The target is human tyrosine-protein phosphatase non-receptor type 20 (PTPN20): IMQEFMALELKNLPGEFNSGNQPSNREKNRYRDILPYDSTRVPLGKSKDYINASYIRIVNCGEEYFYIATQGPLLSTIDDFWQMVLENNSNVIAMITREIEGGIIKCYHYWPISLKKPLELKHFRVFLENYQILQYFIIRMFQVVEKSTGTSHSVKQLQFTKWPDHGTPASADSFIKYIRYARKSHLTGPMVVHCSAGIGRTGVFLCVDVVFCAIVKNCSFNIMDIVAQMREQRSGMVQTKEQYHFCYDIVLEV

The starting binder is a nanobody: EVQLVESGGGVVQPGGSLRLSCAASGFTVSEYELYWYRQAAGIERELIASIYSGGSTNYADSVKGRFTISRDNSENTMYLQMNSLRAEDTGLYYCVKGYRSYYDERYHLDHWGQGTLVTVSS

In silico complex, binder last:
Amino acid sequence: IMQEFMALELKNLPGEFNSGNQPSNREKNRYRDILPYDSTRVPLGKSKDYINASYIRIVNCGEEYFYIATQGPLLSTIDDFWQMVLENNSNVIAMITREIEGGIIKCYHYWPISLKKPLELKHFRVFLENYQILQYFIIRMFQVVEKSTGTSHSVKQLQFTKWPDHGTPASADSFIKYIRYARKSHLTGPMVVHCSAGIGRTGVFLCVDVVFCAIVKNCSFNIMDIVAQMREQRSGMVQTKEQYHFCYDIVLEV
Amino acid sequence: EVQLVESGGGVVQPGGSLRLSCAASGFTVSEYELYWYRQAAGIERELIASIYSGGSTNYADSVKGRFTISRDNSENTMYLQMNSLRAEDTGLYYCVKGYRSYYDERYHLDHWGQGTLVTVSS
């Protein structure tokens, strides 16, 4: 496991970060040093405007698993985030962070606060239809209405609330249930997955989801290969050796 | 474009008070770590107060109990309330915007205002 992680860390990938490094886009990044590759970034609208988000396609046993890995939205990027979700027809958002951890804002509260008042965006209106608070995660159901057409889109957000401030969860069981629920919820478009930076916990989620799908199909998998594919499409996916080891720990629990 | 414009500096007697303002544009103050630095003649710039995105604050020992950093998110403005001013508080006061590096989790200095002069003299 250690040797595998070191090999992944030593691999030099030739991607470029020109769009995220443009002065006009710097304030759209939560972290100055976590950027999407130009080749895999998610464009917004016809002008291909910038958001800190990457398409991730993982291939295993002839099956392709499609995700958007993104940072936790900033106040200034909430409109862009919902535009991305809708333009890609995504019905699931997996949020693997609390809004504030250790006194630091990890992700802005980008959804409507209550059932009574929608979130008003430039081109959309987001309604919270219902929610359910479970022991380890919160389920929120949204209706997103495009103002110009009146077209409505259903989006389910799943917020995992029990990731510790540092390290990985002591028990894999809660995270396993979360991932399985997210996969079961998927209907259309790529799953949108984020934590704070969109590389660490997000990478673990993607890796384990692919492994679970492989197990269901009685198909082989290779965690190192899955992580390598992710890292080609968004730099630094599965950030630490502890997170990498956690991917193996979860597989042993299943 | 990121801009930081300080105001409120001036001449004040020892024991007096001043309130500095930093009007920000091009970014949202609640999303970033913000700082007040000061520079006395012939001395390197000194960090005197910080306000973090979550709202917690930190102060240099030399100003603790006398200075208060705050922000008004609706006005996109940061403030420094300076009470019980002393001669050694004389200097050019800078509003500074930080950014966060993911890998070292430290705050890094990004943009500086032009500064506002505070003179404490009898």

The site consists mostly of target loops, including Asn29 to Ile34, Leu74 to Ser76 and Gly103 to Ile105, along with Ala197, Ile199, Gly236 and Gln239. A target helix contributes Glu27. Residues are numbered sequentially along each chain, without an antibody numbering scheme. The structures here are computed rather than measured, so read every effect on binding as a prediction.

## Trial 1: Tyrosines in two loops

What does Thr28Ser + Glu31Tyr + Arg100Tyr do to the starting nanobody? It scores below the start, which stays in place.

Binder Glu31 originally rests against target Leu74 and Leu75 and hydrogen-bonds to the backbone of Leu75 and Ser76, which binder Thr28 only grazes. Binder Arg100 lies against target Tyr31 and Ile104. Bulky rings may fit poorly here, but the variant cannot be placed reliably, so its contacts are unknown.

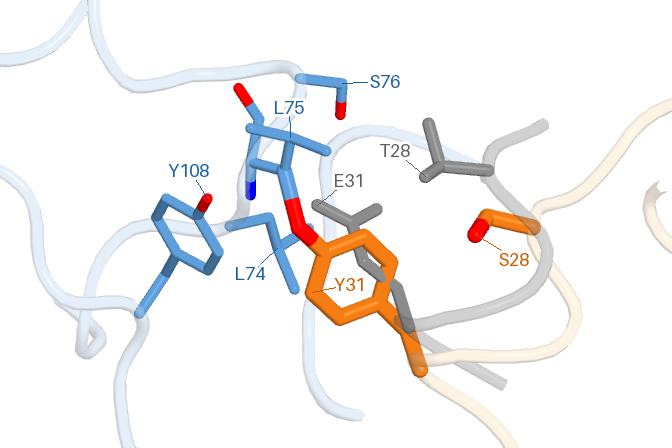
Glu31Tyr and Thr28Ser are shown with old side chains in gray, new ones in orange, and target Leu74, Leu75, Ser76 and Tyr108 in blue. Only one of the repeated predictions is pictured each time, with dashes for its possible hydrogen bonds; some don't hold up in repeat predictions, and the text doesn't count them.

## Trial 2: Phenylalanines and a histidine

How does Glu31Phe + Arg100Phe + Tyr103His fare? The combination is predicted to be damaging and is dropped.

Again, no trustworthy binding arrangement emerges. Phenylalanine cannot make the side-chain hydrogen bonds of binder Glu31, a plausible cost. However, binder Arg100 and Tyr103, which leans on target Ile34, change too, so the blame cannot be divided.

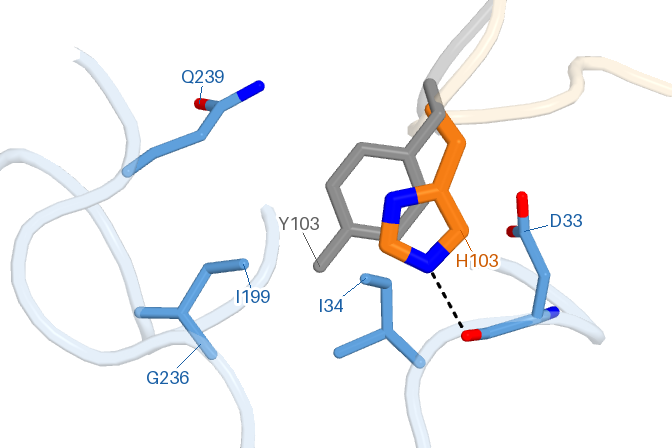
Tyr103His is shown with target Asp33, Ile34, Ile199, Gly236 and Gln239.

## Trial 3: A change in each CDR

What follows from Ser30Arg + Tyr52Thr + His111Tyr? Predicted affinity increases, making this the best design so far.

Binder position 30 trades a faint contact with target Ile105 for one with target Tyr108. Binder Tyr111 brushes target Arg26 and Glu27, where histidine had no lasting contact, and position 52 has none before or after. Such light contacts do not readily explain the gain.

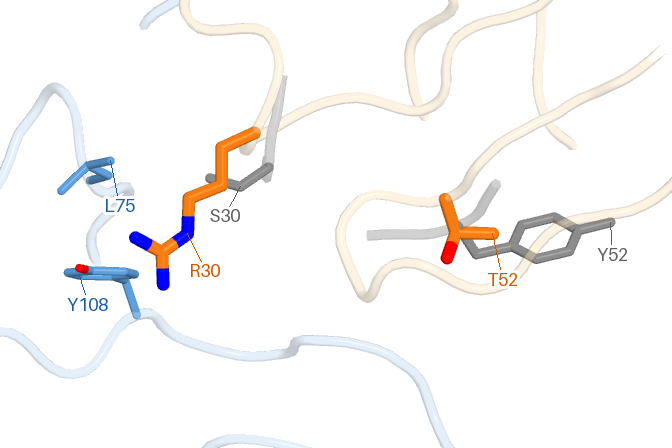
Ser30Arg and Tyr52Thr appear with target Leu75 and Tyr108.

## Trial 4: Two acidic side chains

Does Ser53Asp + His108Glu make a difference? The pair is predicted to be tolerated, scoring about level with the best design so far, and is not kept.

Binder Asp53 sits more fully against target Ile105 than serine did. Binder position 108, previously unengaged, forms a salt bridge with target Arg32, but binder Asp110 loses its own bridge to that arginine. Swapping one acidic partner for another may bring little net benefit.

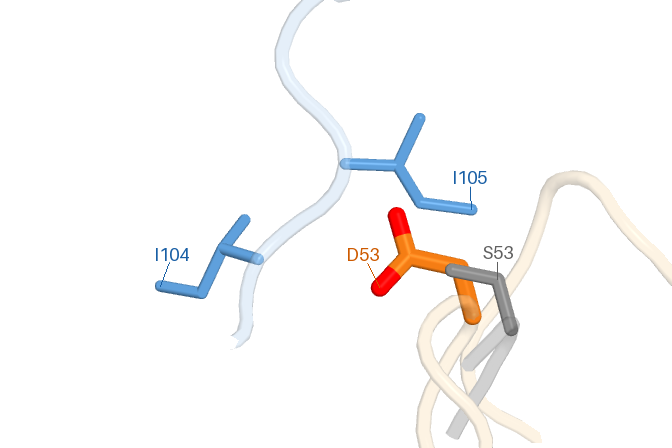
Ser53Asp is drawn with target Ile104 and Ile105.

## Trial 5: Two hydroxyl groups

What about Gly54Ser + His108Tyr? Predicted affinity is essentially unchanged, so the trial 3 design stands.

Neither old residue steadily touched the target. Now binder Ser54 grazes target Gly103 and Ile105, and binder Tyr108 skims target Arg32. Elsewhere, hydrogen bonds come and go and binder Asp110 loses its salt bridge, so the changes may cancel.

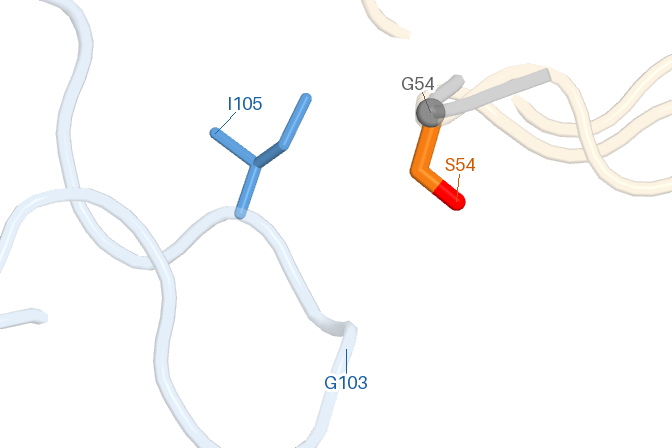
Gly54Ser is shown with target Gly103 and Ile105.

## Trial 6: Leucine in CDR1

How does the complex respond to Arg30Leu + Tyr111His? The modelled interaction gets weaker, and both substitutions are discarded.

Binder Leu30 nestles against target Ile105 and Tyr108, a closer fit than arginine had, while binder His111 gives up the light touch on target Arg26 and Glu27. Either substitution could be responsible, and added hydrophobic contact evidently does not guarantee a better prediction.

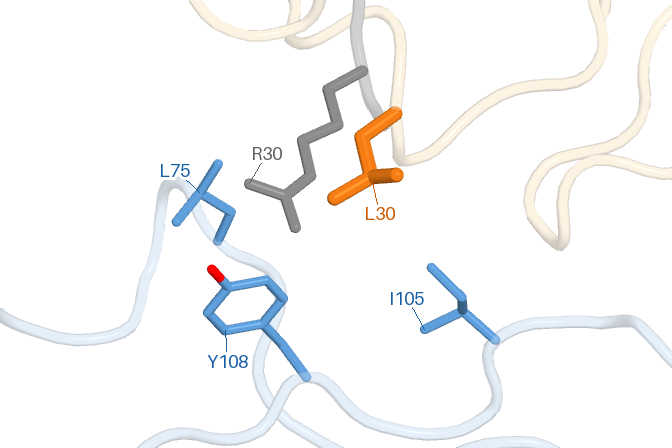
Arg30Leu appears with target Leu75, Ile105 and Tyr108.

## Trial 7: A smaller ring at 103

What does Tyr103His do alone? It is predicted to destabilize the complex, so tyrosine stays.

Binder His103 keeps the backbone hydrogen bond to target Asp33 and the contact with Ile34, and also presses against Asp33. No lost contact accounts for the decline. Perhaps the larger tyrosine ring covers the hydrophobic Ile34 better.

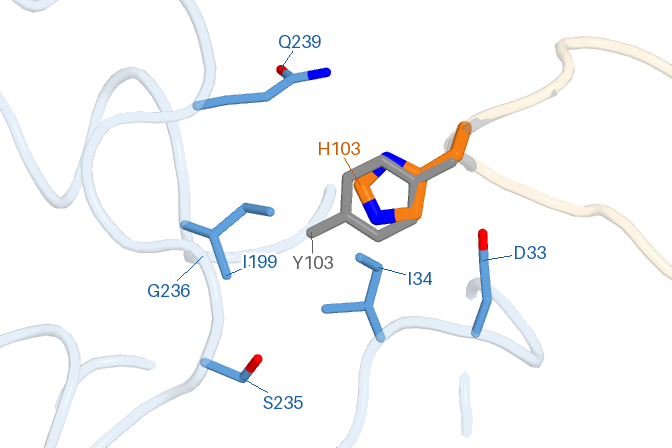
Tyr103His is drawn with target residues including Asp33, Ile34 and Ile199.

## Trial 8: An aromatic ring in CDR2

Where does Ser53Tyr + Tyr111His land? It scores below the best design so far and is set aside.

Binder Tyr53 lies against target Ile105, which serine hardly reached, and hydrogen-bonds to target Arg30. Binder His111 again loses touch with target Arg26 and Glu27. Sharing Tyr111His with trial 6 makes that substitution a suspect, but neither trial isolates it.

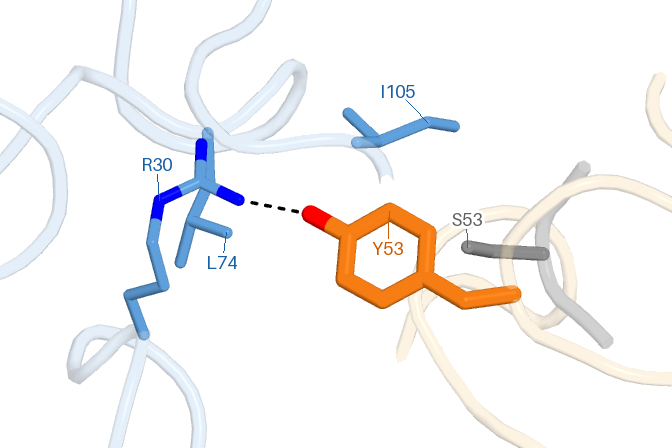
Ser53Tyr is shown with target Arg30, Leu74 and Ile105.

## Trial 9: A larger ring at 32

What is the effect of Tyr32Trp? It is predicted to stabilize the complex and joins the trial 3 substitutions.

Binder Tyr32 hydrogen-bonded to the backbone and side chain of target Glu27, whereas tryptophan lies against that residue. Binder Lys97 also settles onto Glu27, and binder Tyr99 gains a hydrogen bond to the backbone of target Arg26. Broader packing and these adjustments may outweigh the lost bonds in this background.

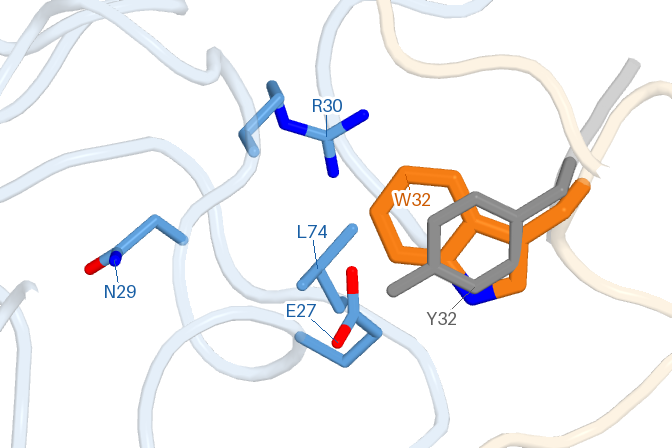
Tyr32Trp appears with target Glu27, Asn29, Arg30 and Leu74.

## Trial 10: Revisiting CDR1

What happens when Arg30Ser + Trp32Tyr restores two starting residues? Predicted affinity decreases sharply, so the trial 9 design remains.

Binder Tyr32 regains its hydrogen bonds to target Glu27, but binder Phe27 and Lys97 lose their close fit there. Position 30 shifts its faint contacts from target Leu75 and Tyr108 to Ile105. Trial 9 suggests that removing tryptophan explains some of the drop, and losing arginine may add to it.

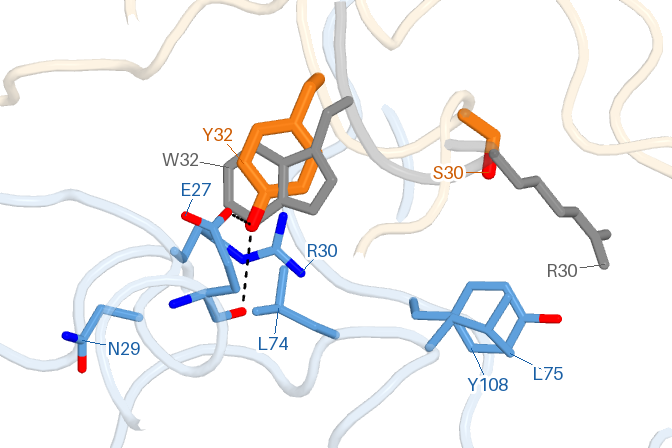
Trp32Tyr and Arg30Ser are drawn with target residues including Glu27, Leu75 and Tyr108.

## Trial 11: Neighbors in CDR2

How do Ser53Asp + Gly54Ser behave together? The modelled interaction gets stronger, and both are carried forward.

Both binder residues now rest on target Ile105, which Ser53 only grazed and Gly54 did not steadily contact. They may jointly cover this hydrophobic side chain while leaving their polar ends accessible to water. Each appeared in a neutral trial, but with other partners and before Trp32, so cooperation remains an inference.

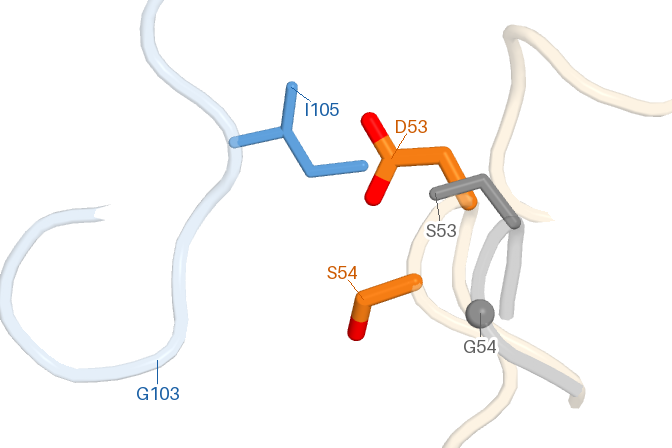
Ser53Asp and Gly54Ser are shown with target Gly103 and Ile105.

## Trial 12: Redistributing charge

What comes of Glu31Val + Trp32Asp + Ser54Val + Tyr102Arg? The set is predicted to be severely damaging and is rejected.

The new binding geometry is uncertain, leaving the old contacts as clues. Binder Val31 cannot reproduce glutamate's hydrogen bonds to target Leu75 and Ser76, Asp32 could repel target Glu27, and Val54 adds bulk beside target Ile105. Binder Arg102 puts a charge where tyrosine fitted among target Tyr31, Ile34, Ala197 and Ile199 and hydrogen-bonded to Gln239. Any of these could contribute.

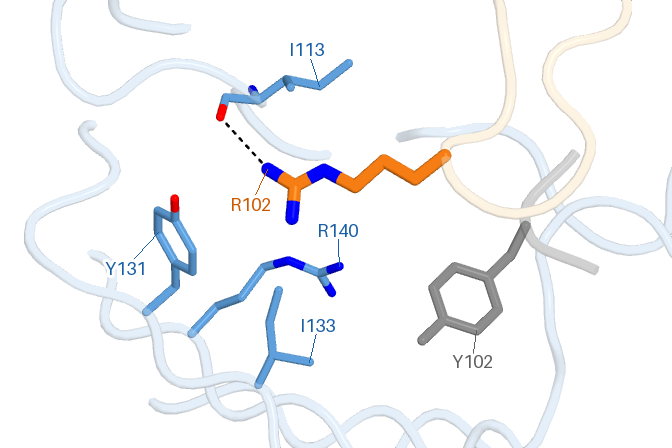
Tyr102Arg is shown with the old binder laid onto the new pose, alongside target Ile113, Tyr131, Ile133 and Arg140.

## Trial 13: Reshuffling aromatic residues

How does Arg30Thr + Trp32Tyr + Tyr107Trp + His108Tyr + Tyr111His compare? It is predicted to be slightly advantageous and becomes the best design so far.

Binder Thr30 touches target Leu75 more lightly than arginine did. Binder Tyr32 keeps the packing against target Glu27 and adds a hydrogen bond to its backbone, while binder Arg100 gains one to the backbone of target Ile105. The new residues at 107, 108 and 111 make no lasting target contact. No single substitution earns the credit, but Arg30, Trp32 and Tyr111 of the binder are replaceable in this combination.

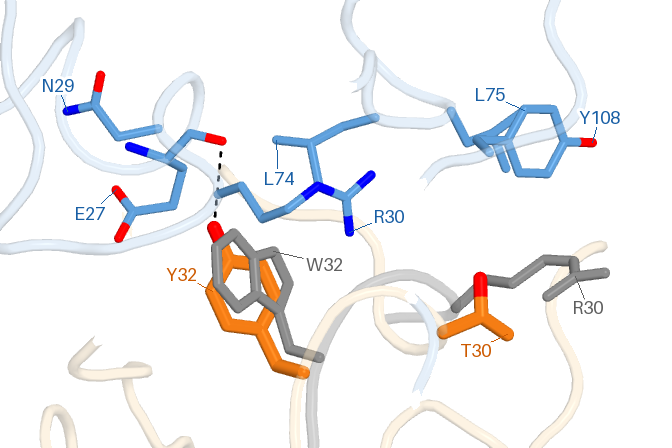
Trp32Tyr and Arg30Thr appear with target residues including Glu27, Leu75 and Tyr108.

## Trial 14: Hydrophobic residues in CDR1

What does Val29Phe + Thr30Leu + Tyr108His bring? It scores far below the best design so far and is not kept.

Binder Leu30 adds glancing contacts with target Ile105 and Tyr108, while binder positions 29 and 108 remain unengaged. Binder Glu31 gains a salt bridge with target Arg30 but loses its hydrogen bonds to Ser76, and binder Tyr32 loses its bond to the target Glu27 backbone. The added bulk may reshape CDR1.

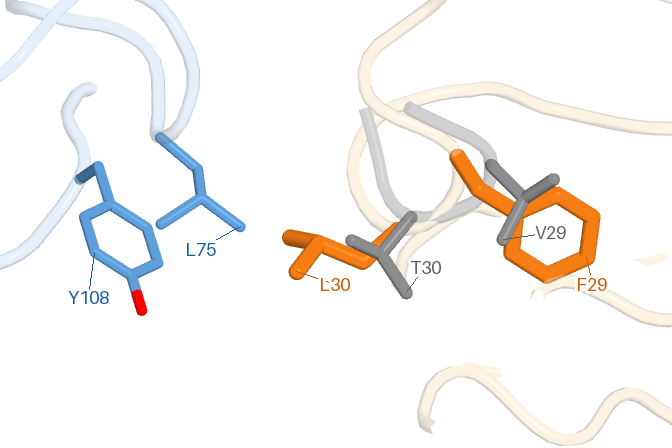
Thr30Leu and Val29Phe are drawn with target Leu75 and Tyr108.

## What the target wants

The best design overall comes from trial 13: EVQLVESGGGVVQPGGSLRLSCAASGFTVTEYELYWYRQAAGIERELIASITDSGSTNYADSVKGRFTISRDNSENTMYLQMNSLRAEDTGLYYCVKGYRSYYDERWYLDHWGQGTLVTVSS

It carries Ser30Thr + Tyr52Thr + Ser53Asp + Gly54Ser + Tyr107Trp + His108Tyr, scores far above the start and has a confidently predicted interface.

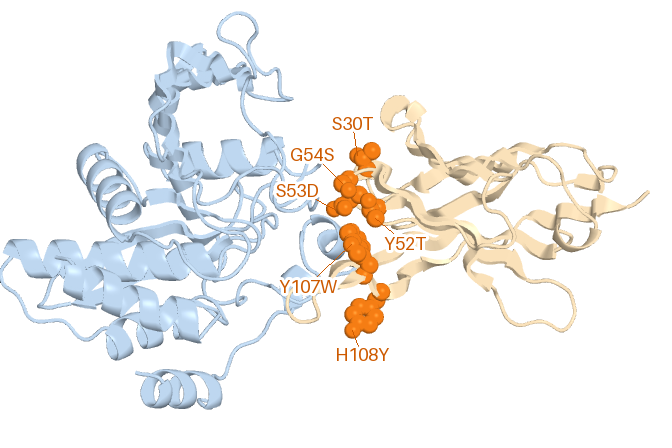
The final complex shows the target in pale blue and the binder in pale orange, with side chains that differ from the start as orange spheres.

The predictions favor keeping the binder's CDR3 core, Tyr99 to Tyr103, which runs along target Tyr31 to Ile34. Binder Tyr102 supplies a ring for a largely hydrophobic patch plus a hydrogen bond to target Gln239, and position 103 prefers tyrosine to histidine. Binder Lys97 and Asp110 provide complementary charges for target Glu27 and Arg32.

In the other loops, the favored designs have glutamate at 31 to bond with the target backbone at Leu75 and Ser76, tyrosine or tryptophan at 32 against target Glu27, depending on background, and the small polar pair Asp53 and Ser54 against target Ile105.

The predictions disfavor variants with aromatic or hydrophobic replacements for binder Glu31 or Arg100, leucine at 30, large rings at 29 or 53, aspartate at 32 or arginine at 102. These cautions all come from combined substitutions, so their individual costs remain uncertain.